# Side-chain swaps in a minibinder against RimP

The target is ribosome maturation factor RimP from a Flavobacteriaceae bacterium.

Target sequence: MLRNIIEIELANCLKNREDLFLIDLDIALDNSIKIIIDGDRGVSVDDCMYVSRSIKHSIDRDEYDFSLEVSSSGALTPLSSIRQYMKNIGRILFVRTTNDINYEAKLIDADSNQISLFWKQREKKPIGKGKITVEKKIDLLYKDIIEAKVKIKH

Starting binder: QLYQYYAIILPELKKFGMYNQFLQLIERKALEDNGLSDEEFEEQLKKMIDFVEEFAAEEAERKARKQ

This is the structural model for those sequences.
């Protein structure tokens, strides 16, 4: 039961590195194993190598024929974990909601239930000519988010 | 020249689980704001190659022991 062996050893690896966390574990029918991790302060090549060595050494190669790849979550990959939102507080996000509204806004807070977005927008004055800058804020539950991506500085 | 070098090392990177890390390294090298210097890129690539060579040697030793 290859999956159980990997889950146990991965938990052991991450226990020693509380700043790292699992994003995805995929085991294909041919025993191709793909692990994606992220970290509160990022993930280095050395971190991925550490996890890879630990898992490879925990599996008897003579008993299981497998391939293993450990990688970090990419900069352009949608956010999928609460900790990924938390580490990106202060960044601009592109967020699409379940009712198909799109936001380009600063992530100002993230907790276990929701995120808070902030942006500024130019609107016509209620009286008189010209426009004023209005501050906007919205709280979004994670269940209402289809996709959120960090805006990469161009 | 550089593409030929990548074509030589890519199969080994994939076999030993460094392919996606290599793609992410290329992506980071291309980013203007978070770009890696040539020296940083080469340092990280050398770590990946050393990792592949380590596990290739272990695989060769394991196969020799079985024969």
């Amino acid at each position: 039961m290859l999956r159980n062996i990997i889950e146990i050893e991965l938990a052991n690896c991450l226990k020693n590195r509380e700043d790292l966390f699992l994003i995805d574990l995929d085991i294909a029918l041919d025993n191709s194993i793909k692990i994606i991790i992220d970290g509160d302060r990022g993930v280095s090549v050395d971190d991925c190598m550490y996890v890879s060595r630990s898992i490879k050494h925990s599996i008897d190669r003579d008993e299981y024929d497998f391939s293993l790849e450990v990688s970090s979550s990419g900069a352009l990959t949608p956010l999928s974990s609460i900790r990924q939102y938390m580490k990106n507080i202060g960044r601009i996000l592109f967020v699409r909601t379940t009712n198909d509204i799109n936001y380009e806004a600063k992530l100002i807070d993230a907790d276990s239930n929701q995120i808070s977005l902030f942006w500024k927008q130019r609107e016509k004055k209620p009286i008189g000519k010209g426009k004023i800058t209005v501050e906007k804020k919205i709280d979004l539950l994670y269940k209402d988010i289809i996709e959120a991506k960090v805006k990469i500085k161009h | 020249q550089l593409y030929q070098y990548y074509a030589i090392i890519l199969p080994e990177l994939k076999k030993f689980g460094m392919y996606n890390q290599f793609l992410q390294l290329i992506e980071r090298k291309a980013l203007e704001d978070n770009g890696l210097s040539d020296e940083e890129f080469e340092e990280q690539l050398k770590k990946m190659i050393d990792f592949v060579e380590e596990f290739a040697a272990e695989e060769a030793e394991r196969k020799a022991r079985k024969q």

All structures and outcomes here are computed predictions about the binding interface, not measurements.

## 1. E27D, E58Q and R62S

In the starting binder, the first parent, E27 on helix 2 rests against target L76. On helix 3, E58 grazes target H57, while R62 lies against target R61 and salt-bridges target D62. Once E27D, E58Q and R62S are introduced, predicted binding becomes weaker, so the parent stays.

D27 has no stable contact, Q58 still grazes, and both S62 and binder K66 now lack bridges to target D62. Losing these pairs may explain the decline, but no swap is isolated.

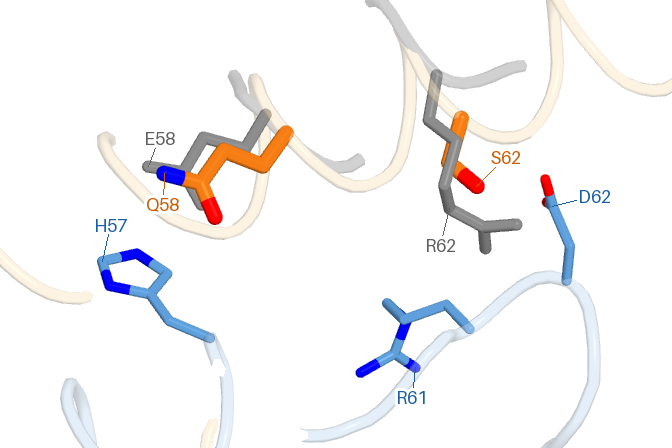
R62S and E58Q beside target H57, R61 and D62, with old side chains gray, new ones orange and target residues blue. Dashes in these pictures mark polar contacts in a single prediction; a bond that most other predictions lack is treated as absent in the text.

## 2. D33E and F51D

Binder loop residue D33 touches target K153, and F51 on helix 3 covers target M49, S52 and R53. With D33E and F51D in the sequence, affinity is expected to be lower, and both are dropped.

The variant cannot be placed reliably. A small carboxylate is plausibly a poor substitute for a ring lying on methionine, although D33E may contribute.

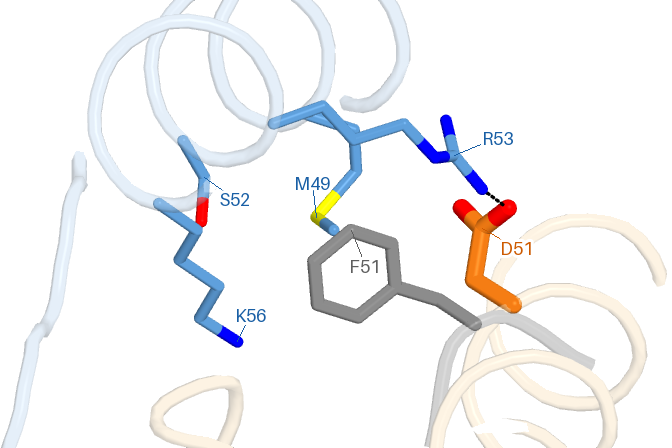
F51D with target M49, S52, R53 and K56.

## 3. E27G

This swap removes the helix 2 side chain that leans on target L76. In this model, E27G appears to leave binding little better or worse, and the parent is retained.

Glycine makes no lasting contact, suggesting that the original packing adds little.

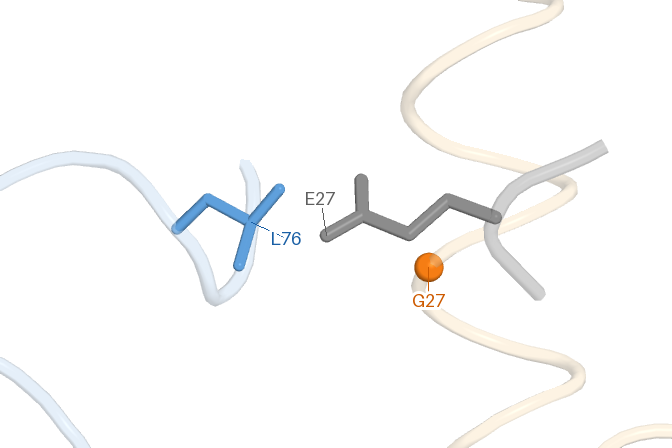
E27G with target L76.

## 4. Q21D, Q24P and E59M

On binder helix 2, Q21 contacts target C48 and S71, and Q24 hydrogen-bonds to target S72. On helix 3, E59 brushes target R61. Together, Q21D, Q24P and E59M are predicted to impair binding severely and are discarded.

No dependable pose emerges. Proline, lacking the amide hydrogen a helix needs, may distort helix 2, but the other swaps could share the blame.

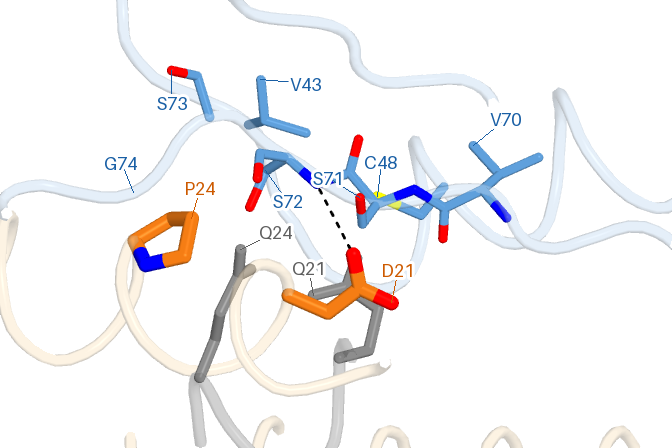
Q21D and Q24P with target C48, S71 and S72.

## 5. F51L and E54D

On binder helix 3, F51 lies over target M49, S52 and R53, and E54 pairs with that arginine. F51L with E54D is a large loss for predicted binding, and neither is kept.

The bound arrangement is again uncertain. Both swaps preserve chemical class while shrinking the side chain, so reach may matter here.

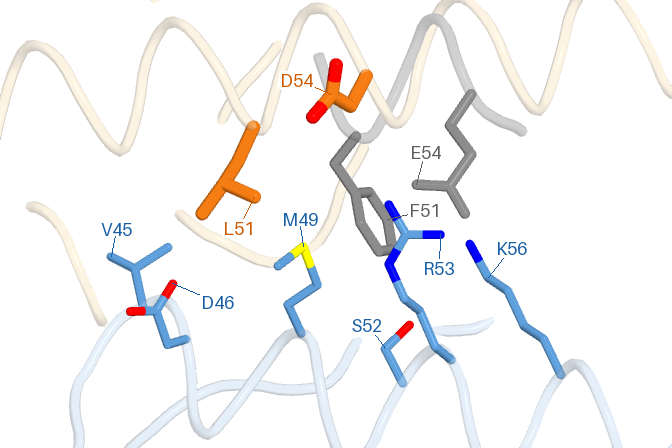
F51L and E54D with target M49, S52 and R53.

## 6. Q21E

Binder Q21 sits against target C48 and S71. Once Q21E is introduced, the modelled binder becomes tighter, and this variant is the new parent.

E21 still touches target C48 and adds hydrogen bonds to the backbone and hydroxyl of target S72. Glutamate keeps glutamine's length while offering a charged acceptor, which probably suits these donors better.

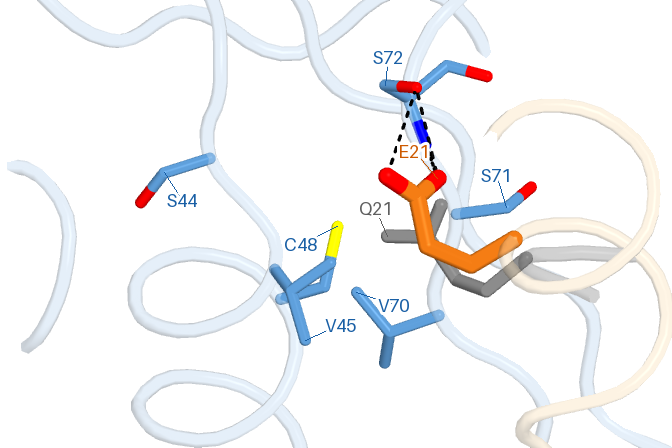
Q21E with target C48, S71 and S72.

## 7. E32Y

Binder loop residue E32 touches target K153 and H154, bonding backbone to backbone with the lysine. With E32Y in the sequence, computed affinity is essentially unchanged, and E32 stays.

Tyrosine touches only target H154, and distant salt bridges to target R61 and D62 disappear. The contacts do not explain why this costs so little.

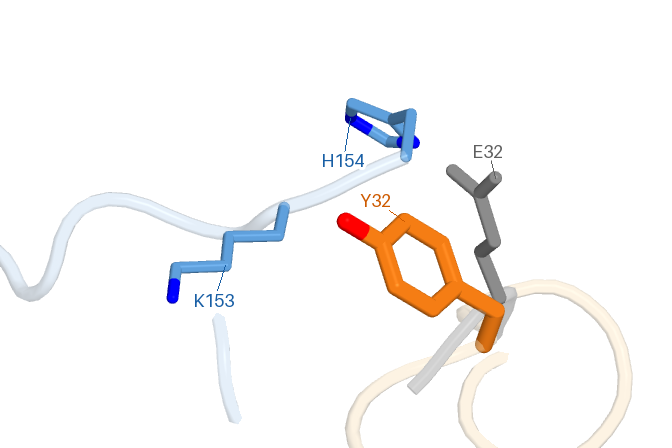
E32Y with target K153 and H154.

## 8. F16K and F55Y

The backbone of F16, on binder helix 1, hydrogen-bonds to target K56, while F55 on helix 3 rests on target R53, K56 and H57. In this model, F16K and F55Y appear to leave the binder worse at binding, so both are set aside.

K16 has no steady partner, Y55 touches only target K56, and binder R62 loses its salt bridge. Adding lysine near this positive patch may be unfavorable, as may the reduced packing.

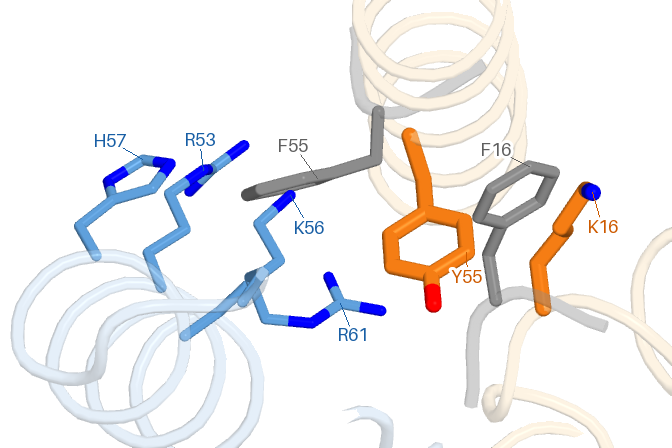
F55Y and F16K with target R53, K56, H57 and R61.

## 9. Q24N

In the parent, Q24 on helix 2 bonds only to the backbone of target S72. Q24N is predicted to improve binding and is carried forward.

N24 engages that serine's hydroxyl as well, and binder E27 and Q44 gain bonds to the backbones of target A75 and V45, respectively. The shorter amide seems to fit the spacing better.

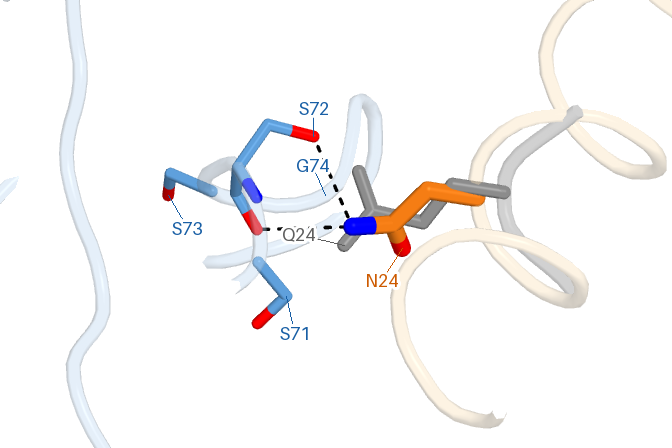
Q24N with target S71, S72, S73 and G74.

## 10. E32L and Q44A

Binder E32 contacts target K153 and H154, while Q44 on helix 3 touches target V45 and bonds to its backbone. E32L with Q44A is a gain for predicted binding, and both join the parent.

L32 preserves the loop contacts, A44 keeps only the packing, and binder R28 gains a bond to the backbone of target S73. Nonpolar side chains may suit these spots, though neither swap can be credited alone.

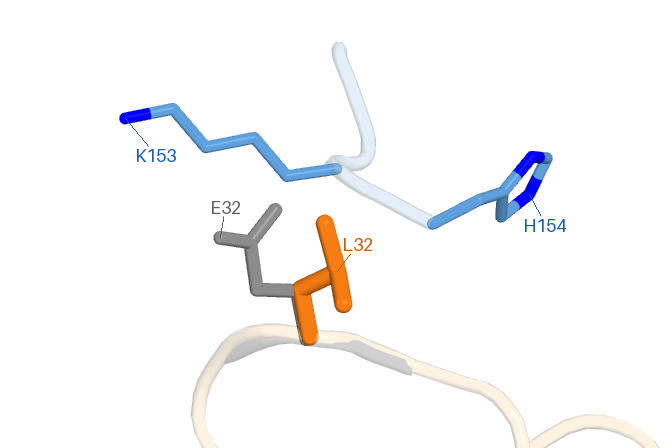
E32L with target K153 and H154.

## 11. E21W, R62Q and K66Q

Binder E21 bonds to target S72, while R62 and K66, late in helix 3, meet target R61 and D62, respectively. Once E21W, R62Q and K66Q are introduced, the modelled binder becomes far weaker, and the parent stands.

W21 spreads onto target V43, S44 and V45 but gives up the serine bonds. Neither glutamine holds a contact, and binder L32 leaves target K153. Extra bulk apparently cannot compensate for the lost polar pairings.

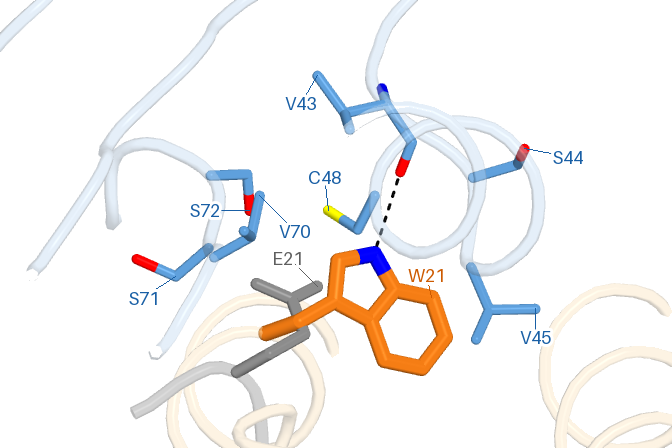
E21W with target V43, S44, V45, C48, S71 and S72.

## 12. L10E

L10 on binder helix 1 has no persistent target contact. With L10E in the sequence, affinity is expected to stay about the same, and leucine remains.

Glutamate also finds no partner, presumably because the position lies outside the interface.

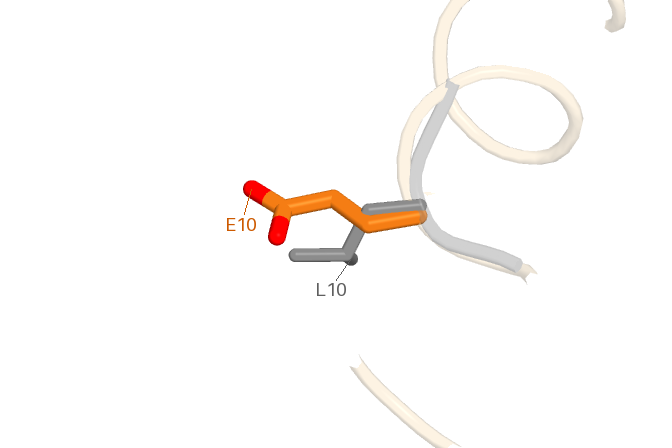
L10E, with no target residue close enough to draw.

## 13. A44E and R62V

On binder helix 3, A44 touches target V45 and R62 lies against target R61. In this model, A44E and R62V appear to leave binding poorer, and neither is adopted.

E44 only skims target V45, while V62 still meets target R61. Binder R28 loses its hydrogen bonds and K66 its salt bridge. These losses, or a charge beside valine, may outweigh relief of the repulsion between arginines.

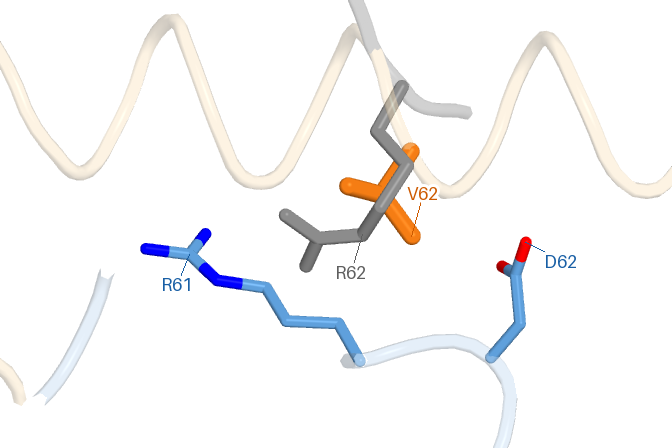
R62V with target R61 and D62.

## 14. N20G, N34E and F55E

Binder N20 on helix 2 contacts target E69, loop residue N34 grazes target R91, and F55 covers target R53, K56 and H57. Together, N20G, N34E and F55E are predicted to improve binding, giving a new parent.

G20 keeps a backbone bond to target E69, and binder G17 gains one to target V70. E34 salt-bridges target R91, while E55 bridges target R53 and K56. Charge complementarity is a likely reason, although the individual contributions are unresolved.

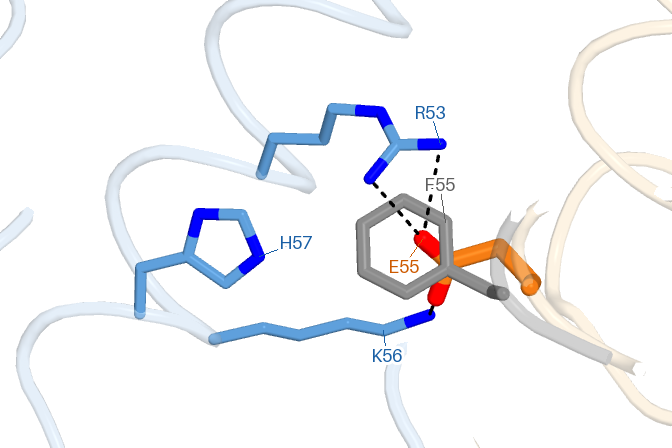
F55E with target R53, K56 and H57.

## 15. M18L

M18 on binder helix 2 nestles against target M49. M18L is roughly binding-neutral in the prediction, so methionine stays.

Leucine makes the same contact, suggesting that either hydrophobic side chain serves.

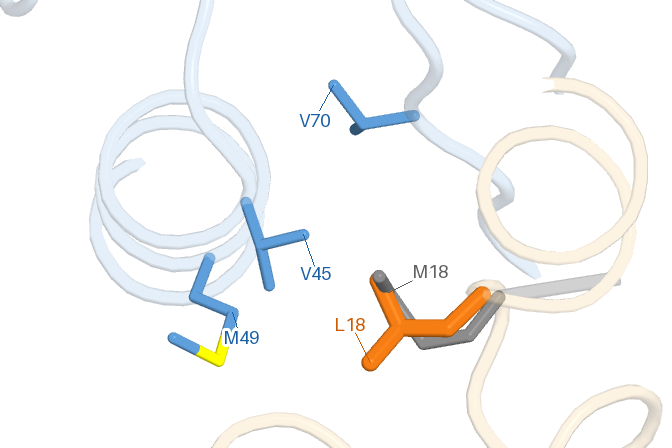
M18L with target V45, M49 and V70.

## 16. K47R

K47 on binder helix 3 leans on target D46 and salt-bridges it. Once K47R is introduced, the modelled binder is neither appreciably tighter nor weaker, and lysine is retained.

Arginine preserves the bridge, so charge probably matters more than shape.

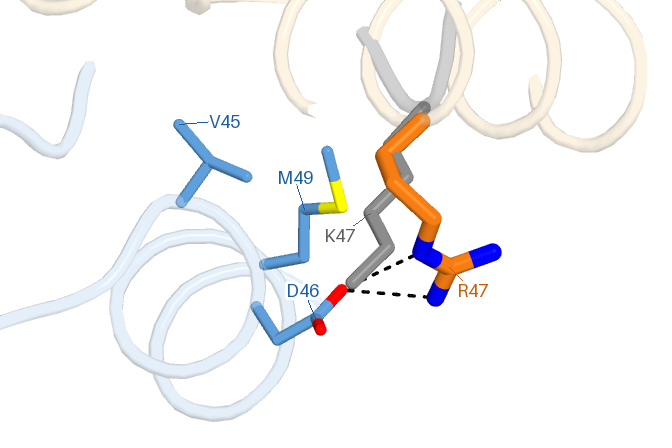
K47R with target V45, D46 and M49.

## 17. L32V

Binder L32 touches target K153 and H154. With L32V in the sequence, predicted affinity is about level, and the parent stands.

Valine keeps this packing and the backbone bond to target K153. Considering tyrosine's similar result, the position appears tolerant.

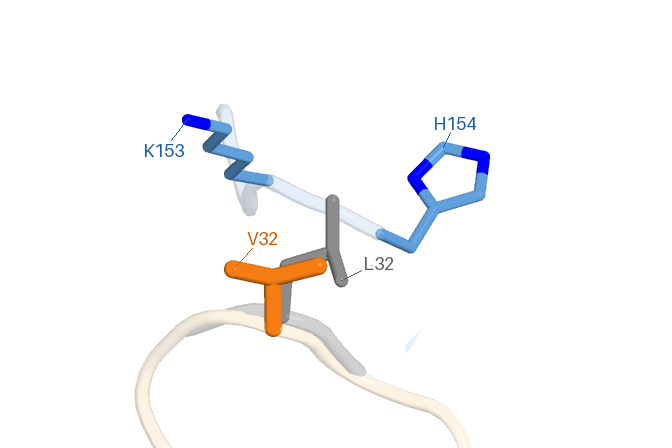
L32V with target K153 and H154.

## 18. E55V

Binder E55 pairs with target R53 and K56. In this model, E55V appears to leave the binder worse at binding, so glutamate stays.

Valine merely brushes target K56, and several backbone bonds rearrange elsewhere. This lone swap supports the inference that the salt bridges contribute.

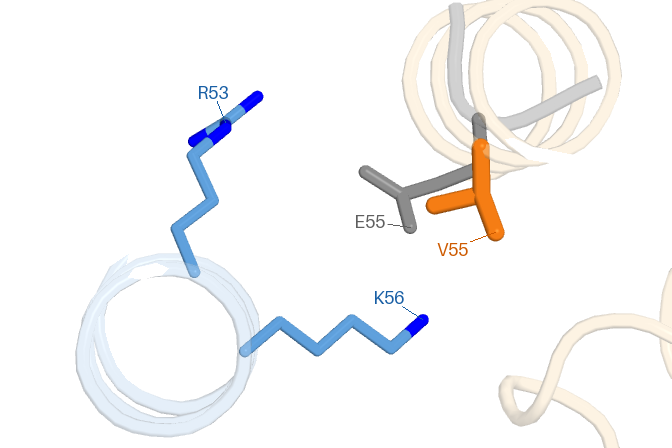
E55V with target R53 and K56.

## What RimP wants from a binder

The best design is variant 14, carrying N20G, Q21E, Q24N, E32L, N34E, Q44A and F55E. It has a confidently modelled interface and is predicted to bind far better than the start.

Final binder: QLYQYYAIILPELKKFGMYGEFLNLIERKALLDEGLSDEEFEEALKKMIDFVEEEAAEEAERKARKQ

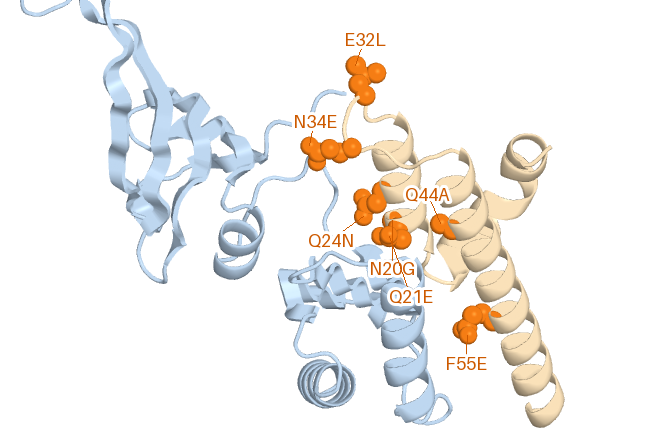
The final complex, with the target pale blue, the binder pale orange and changed side chains as orange spheres.

The predictions favor well-spaced hydrogen-bonding groups around target S72: glutamate at binder position 21 and asparagine at 24, each supported by a single swap. They also favor acids facing the target's basic residues, most clearly binder E55 at target R53 and K56. Binder E54 and E58 join that patch, and E34 pairs with target R91.

Hydrophobic binder residues M18, M48 and F51 cover the patch formed by target V45 and M49, while basic residues at 47 and 66 meet target D46 and D62. Binder positions 10, 27 and 32 tolerate the single swaps tried.

The predictions argue against valine at 55. Less certainly, because these swaps come in combinations, they also disfavor proline at 24, aspartate or tryptophan at 21, smaller side chains at 51 and 54, and removing the positive charges at 62 and 66.